The target is a heme-degrading domain-containing protein from Actinomycetes. The site of interest spans helices and neighbouring loops, and mixes charged side chains with aromatic and aliphatic ones.

Target sequence: MSDTDGAPYRALEPDEKLRVLLAEERELDHDAFDLDDAWAVGSWLRATALERGLGIGIAVSFGEQRVFHAATPGSGAVNDAWLERKFRVVRHFAHSTLAVRTQYEVGGSTFDEAAALDPRQYQAAGGGFPVLVRGMLLGAVGVSGLEMHDDHALVVEALRAHRAGKD

The binder is a 69-residue miniprotein with three helices, and it starts as: MDLKSMTIEELRALHKSRVASGEAKFSLDGEDDPVSAEIFRRHYIATAKEALNNGNKDEAIFYFKKAFD

All structures and effects described here come from computation, and none from experiment. The starting design has no reliably modelled position on the target. Each variant is made from, and compared with, the best design so far, called the parent.

What happens with H43R in the binder's second helix and F62L in its third? The variant comes out behind in the prediction. One ring gives way to a long cation and another to a branched hydrocarbon, but neither design docks convincingly, so contacts cannot explain the difference.

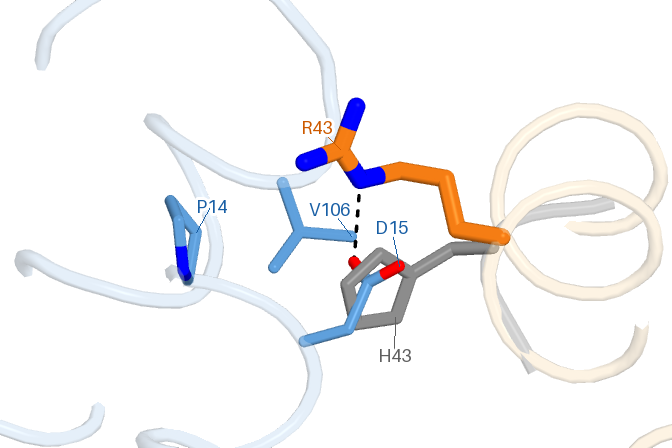
H43R near target Pro14, Asp15 and Val106, with the old side chain gray, the new one orange and target residues blue. Only one of the repeated predictions is pictured each time, with dashes for its possible hydrogen bonds; the text follows the consensus of the predictions, so the two can differ.

What do K16R in the first helix and S36G in the second do? The modelled interface improves greatly, and this variant becomes the parent. The binder now takes a definite position, with its Arg16 forming a salt bridge to target Glu113, while its Gly36 makes no lasting contact. Arginine's broad guanidinium group may hold the carboxylate better than lysine's amine, though an indirect contribution from glycine is possible.

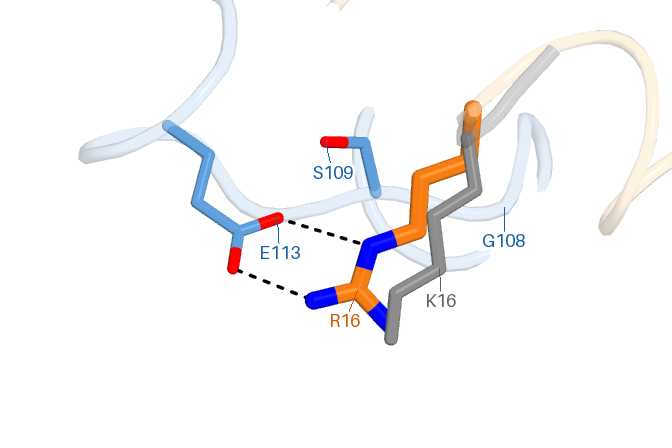
K16R beside target Gly108, Ser109 and Glu113.

How does the binder respond to L28S in a loop and F40A in the second helix? It is predicted to bind much more weakly. In the parent, Leu28 rests against target Phe93, Gln103 and Tyr104, and Phe40 covers target Val106 and Gly107. The small replacements probably leave both patches exposed, and the variant has no clear placement.

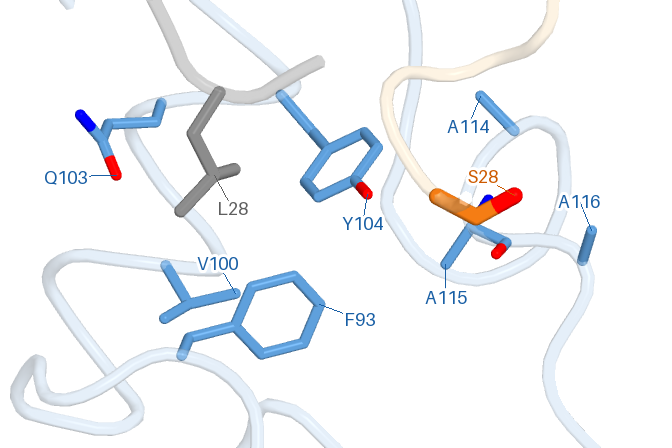
L28S with target Phe93, Gln103 and Tyr104.

What about R12Y and H15M, both in the first helix? The predicted effect is strongly negative. Binder Arg12 pairs with target Asp15, hydrogen-bonds to the backbone of target Val106, and lies against that residue and Gly108. Binder His15 hydrogen-bonds to the backbone of target Gly107. Tyrosine lacks the charge and methionine the donor, which may be why docking becomes uncertain.

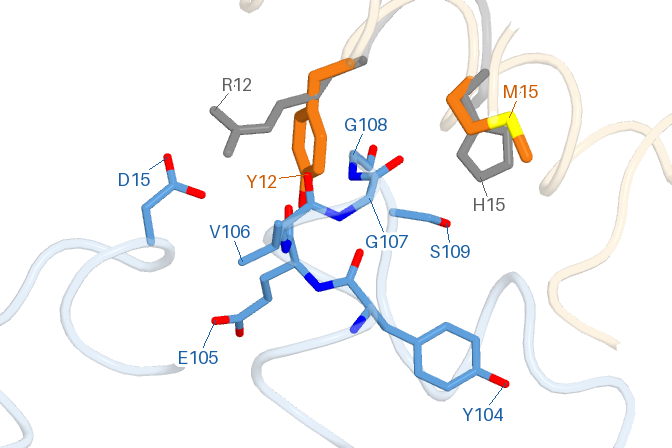
R12Y and H15M with target Asp15, Val106, Gly107 and Gly108.

How do E59L and F62R fare in the third helix? They come out far behind in the prediction. Both original residues touch target Arg26, and binder Glu59 also forms a salt bridge with it. Removing the acid while adding a cation nearby plausibly turns attraction into repulsion, although there is no dependable complex to inspect.

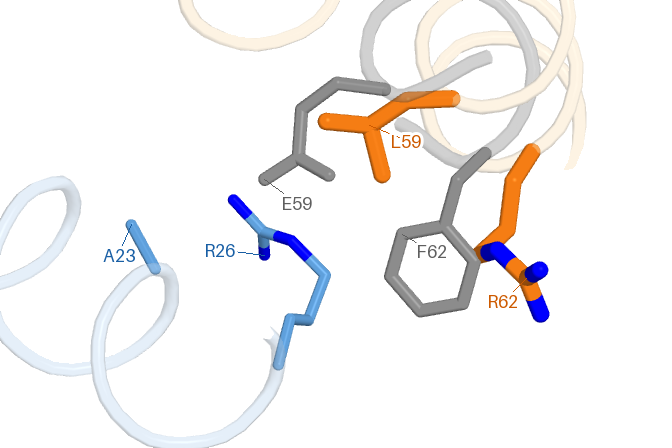
E59L and F62R near target Ala23 and Arg26.

What follows from H43I and Y44T in the second helix? The modelled interface deteriorates sharply and loses its defined arrangement. The parent's His43 hydrogen-bonds to target Asp15 and touches target Leu18, while its Tyr44 lies on target Leu22 and hydrogen-bonds to target Gln103. The shorter, beta-branched replacements may fail to reach these partners, and they can also crowd a helical backbone.

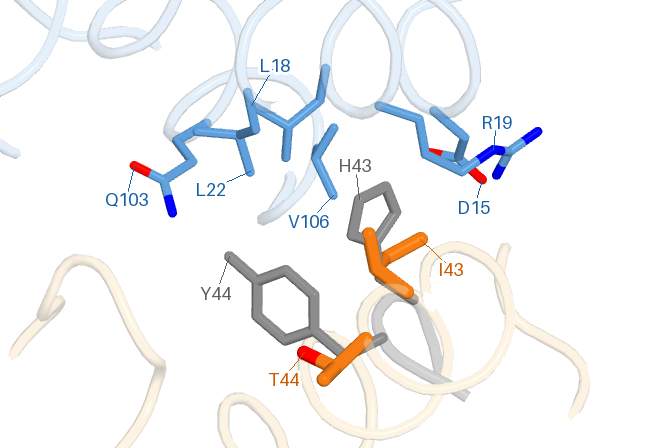
H43I and Y44T with target Asp15, Leu18, Leu22 and Gln103.

What if H43F is combined with E59L? The variant is predicted to bind more tightly, and both edits are carried forward. Binder Phe43 gives up histidine's hydrogen bond but keeps touching target Asp15 and Leu18, and extends to target Arg19, Leu22 and Val106. Binder Leu59 stays against target Arg26 without the salt bridge. Elsewhere, the binder's Phe40 gains target Gln103, while its Tyr44 and Phe62 leave target Leu22 and Arg26, respectively. Broader nonpolar packing by the new ring is a likely explanation, but neither edit is tested alone.

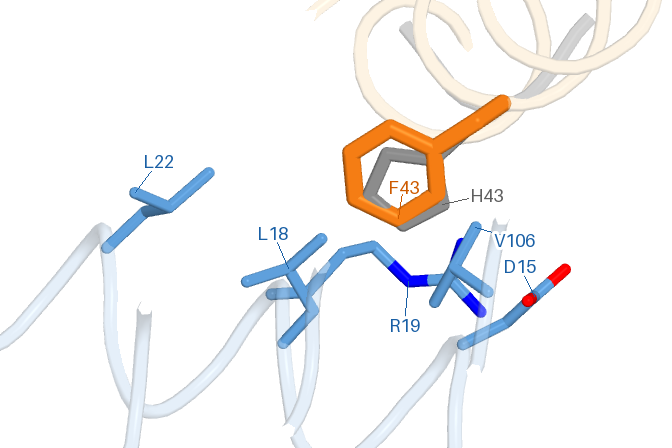
H43F among target Asp15, Leu18, Arg19, Leu22 and Val106.

Where do R12P and the third-helix edit Y63F lead? The predicted effect is strongly negative, with no settled binding mode. Proline cannot reproduce binder Arg12's bonds to target Asp15 and Val106, and it tends to disrupt helices. Binder Tyr63 only grazes target Leu22 and Arg26, so losing its hydroxyl seems the lesser change.

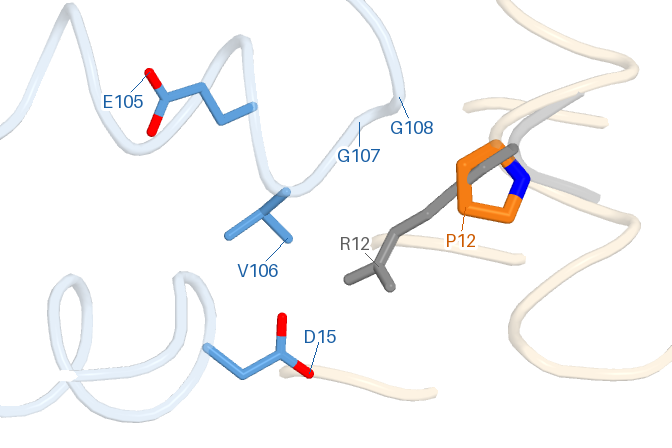
R12P near target Asp15, Val106 and Gly108.

What is the effect of R18K in the first helix together with F40A? The variant falls far behind in the prediction and cannot be placed reliably. Binder Arg18 has no persistent partner on the target, whereas binder Phe40 covers target Gln103, Val106 and Gly107. Cutting that ring back to a methyl group is the more probable cause.

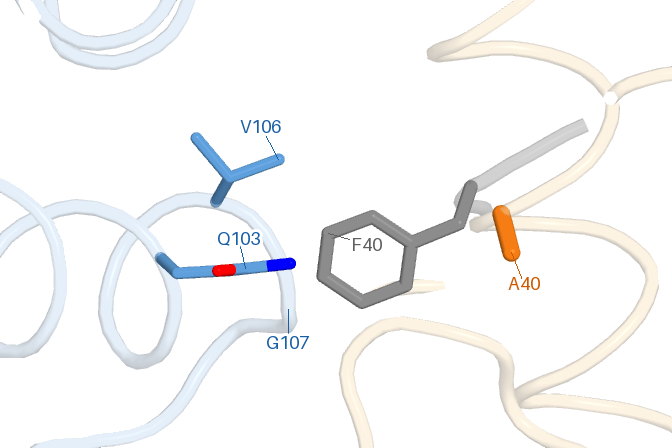
F40A with target Gln103, Val106 and Gly107.

And if F40A comes with nearby R42E? Predicted binding is again much weaker, and docking is unresolved. The charge reversal affects a binder residue with no regular target contact. All three variants containing F40A fare badly with different companions, which strengthens the inference that the ring's packing matters.

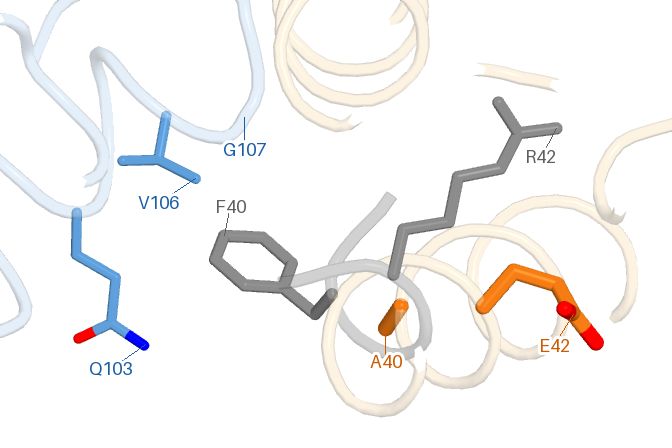
F40A and R42E with target Gln103, Val106 and Gly107.

How do R12I and F43S change things? The modelled interface deteriorates severely, leaving no clear orientation. Isoleucine cannot keep the salt bridge to target Asp15, and serine offers little of the surface that binder Phe43 spreads over target Leu18, Arg19 and Leu22. Both original residues touch target Asp15, so the losses may compound.

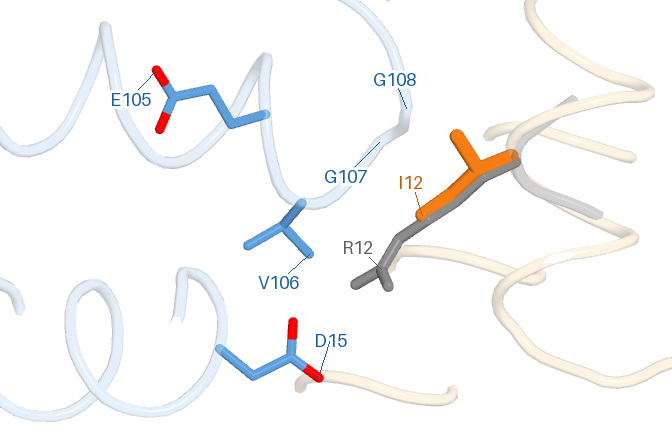
R12I beside target Asp15, Val106 and Gly108.

What comes of R16Q with F62E? The variant is predicted to bind more weakly. Binder Gln16 merely brushes target Gly108, Ser109 and Glu113, and arginine's salt bridge is gone. Binder Glu62 forms a new one with target Arg26, where phenylalanine had no stable contact. The new charge pair apparently does not make up for the old.

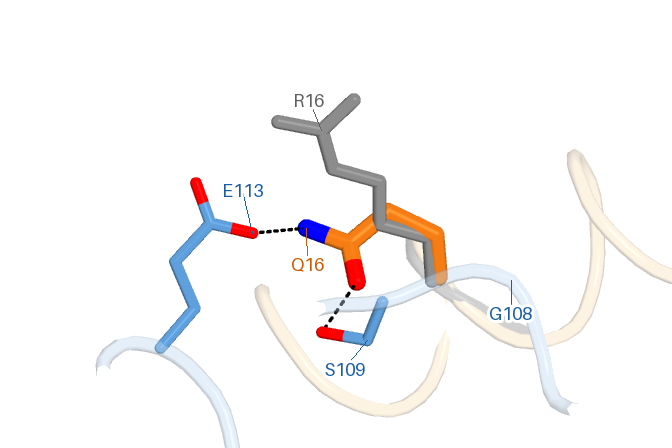
R16Q beside target Gly108, Ser109 and Glu113.

What happens when F26L in the loop and F40I exchange aromatic side chains for aliphatic ones? The predicted effect is strongly negative, and the binder's position becomes doubtful. Its Phe26 normally lies against target Tyr104, Gly107, Ser109 and Ala114, and its Phe40 also reaches target Gly107. Flat rings may fit over the exposed backbone of a glycine in a way that branched chains cannot.

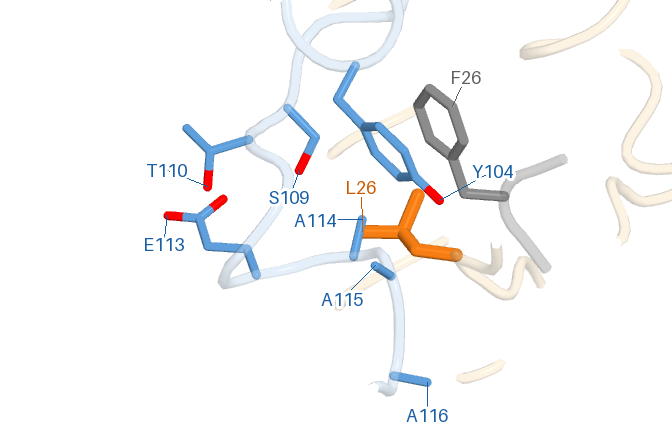
F26L with target Tyr104, Ser109 and Ala114.

How does L28Q fare alongside E50W in the second helix? The pair comes out far behind in the prediction, without a trustworthy complex. Glutamine puts a polar amide where binder Leu28 meets the rings of target Phe93 and Tyr104. Tryptophan removes binder Glu50's possible repulsion with target Glu16, but also its salt bridge with target Arg19. Either edit could be responsible.

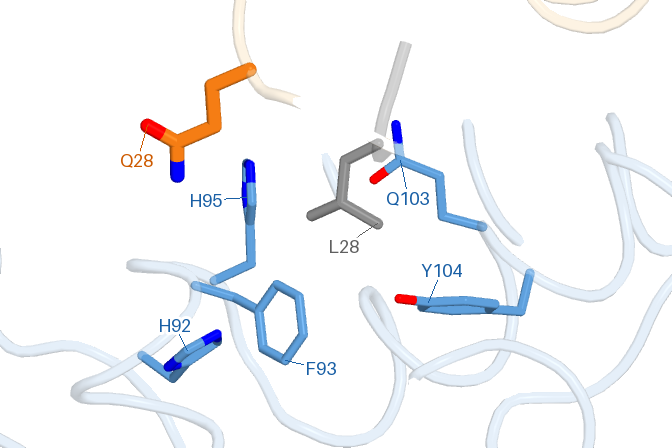
L28Q near target Phe93, His95, Gln103 and Tyr104.

What do R12K and the second-helix edit T47W bring? The variant is predicted to bind far more weakly and has no well-defined position. Lysine keeps the charge of binder Arg12 but may not engage target Asp15 and the Val106 backbone at once. Tryptophan also adds considerable bulk where binder Thr47 rests on target Arg19, so the blame cannot be assigned.

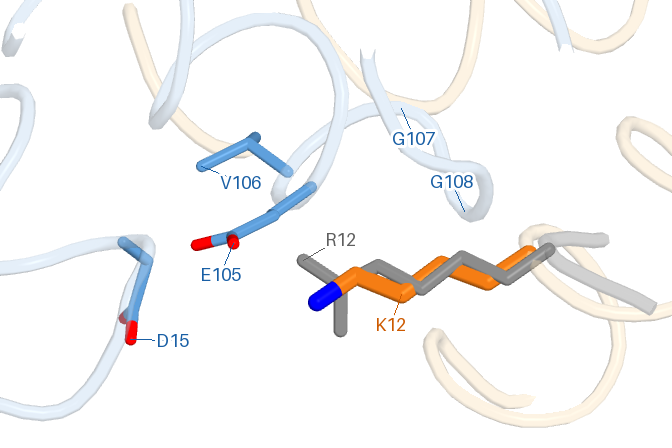
R12K with target Asp15, Val106 and Gly108.

What if R16V and E50M replace two charged residues with nonpolar ones? The modelled interface deteriorates greatly. Neither replacement can keep the parent's salt bridge, from Arg16 to target Glu113 or from Glu50 to target Arg19. Losing charge pairs in two separate parts of the site may explain why the binder no longer settles.

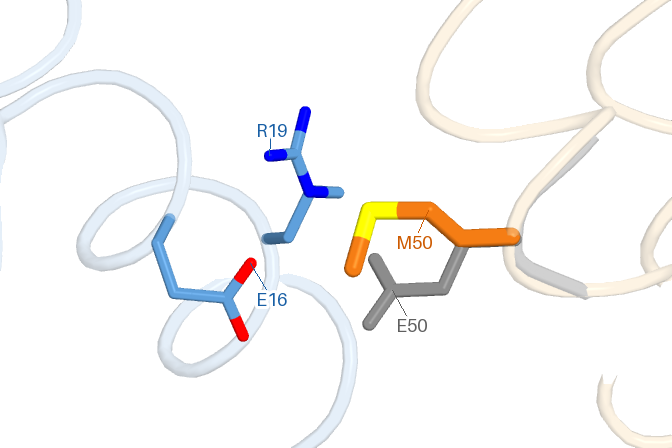
E50M near target Glu16 and Arg19.

What results from the loop edits S5A and D29G? The variant comes out ahead in the prediction and becomes the parent. Binder position 5 has no sustained target contact before or after. Binder Asp29's hydrogen bond to target Gln103 is replaced by one from the Gly29 backbone, while binder Phe43 loses touch with target Val106. Glycine's flexibility may help the loop fit, though the contacts alone do not clearly account for the gain.

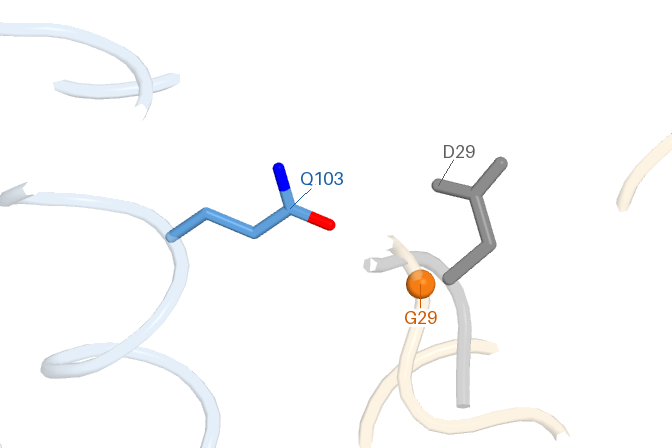
D29G beside target Gln103.

How does the binder take F26V with T47Y? The predicted effect is strongly negative. Binder Val26 keeps a backbone hydrogen bond to target Tyr104 and contact with target Ala114, but loses the ring's packing against target Tyr104, Gly107 and Ser109. Binder Tyr47 still touches target Arg19 and adds a hydrogen bond to its backbone. Among other shifts, target Gln103 exchanges its bond to binder Gly29 for bonds to binder Leu28 and Glu31. The added polar contacts seem not to repay the lost packing.

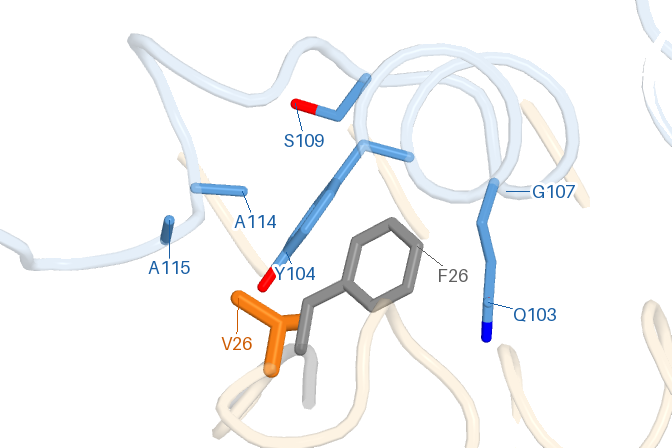
F26V with target Tyr104, Gly107, Ser109 and Ala114.

What happens when R16K and F43H restore two starting residues? The variant is predicted to bind much more weakly. Binder Lys16 still pairs with target Glu113 but lacks the contact arginine makes with target Gly108 in this parent. Binder His43 regains its hydrogen bond to target Asp15 but no longer reaches target Leu22. This suggests that packing matters beyond the polar bonds, at one position or both.

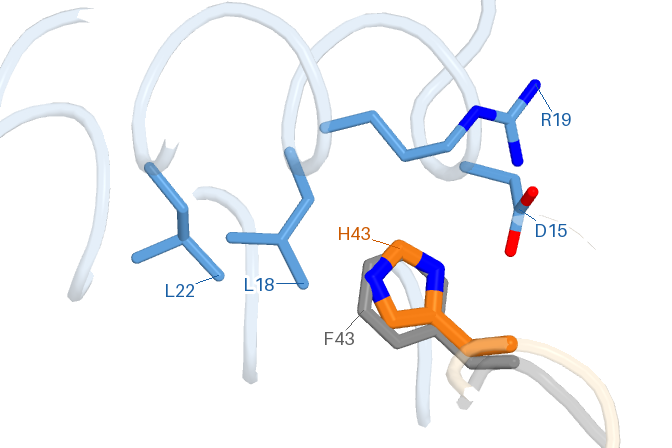
F43H among target Asp15, Leu18, Arg19 and Leu22.

The best design overall carries S5A, K16R, D29G, S36G, H43F and E59L. It comes out far ahead of the start in the prediction, and its interface is modelled with confidence.

Its sequence is: MDLKAMTIEELRALHRSRVASGEAKFSLGGEDDPVGAEIFRRFYIATAKEALNNGNKDLAIFYFKKAFD

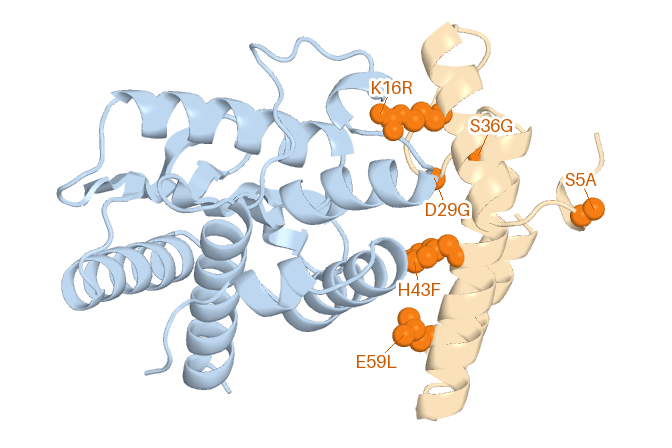
The whole final complex, with the target pale blue, the binder pale orange and side chains that differ from the start as orange spheres.

The predictions favor a binder that surrounds the target stretch from Gln103 to Ala114 and also covers the helix running from target Asp15 to Arg26. Because the edits come in pairs, preferences at single positions remain inferences.

In the binder's first helix, they favor arginine at 12, to engage target Asp15 and the Val106 backbone, and arginine at 16, for target Glu113 and Gly108. The binder's His15 adds a hydrogen bond to target Gly107, and its Val19 touches target Ala114. In the binder's loop, they favor an aromatic ring at 26, a nonpolar leucine at 28, which ends up against target His95 and Gln103, and glycine at 29.

In the binder's second helix, phenylalanine is preferred at 40, which joins Ile39 over target Val106 and Gly107, and at 43, over target Leu18 and Leu22. A compact threonine at 47 and an acid at 50 suit target Arg19, while leucine at 59 in the third helix is enough to meet target Arg26.

The predictions disfavor shrinking the three central phenylalanines, making binder Leu28 polar, putting bulky rings at binder position 47, placing a cation near target Arg26, and replacing either interface arginine, even with lysine. A new hydrogen bond or salt bridge elsewhere is not expected to make up for losing these contacts.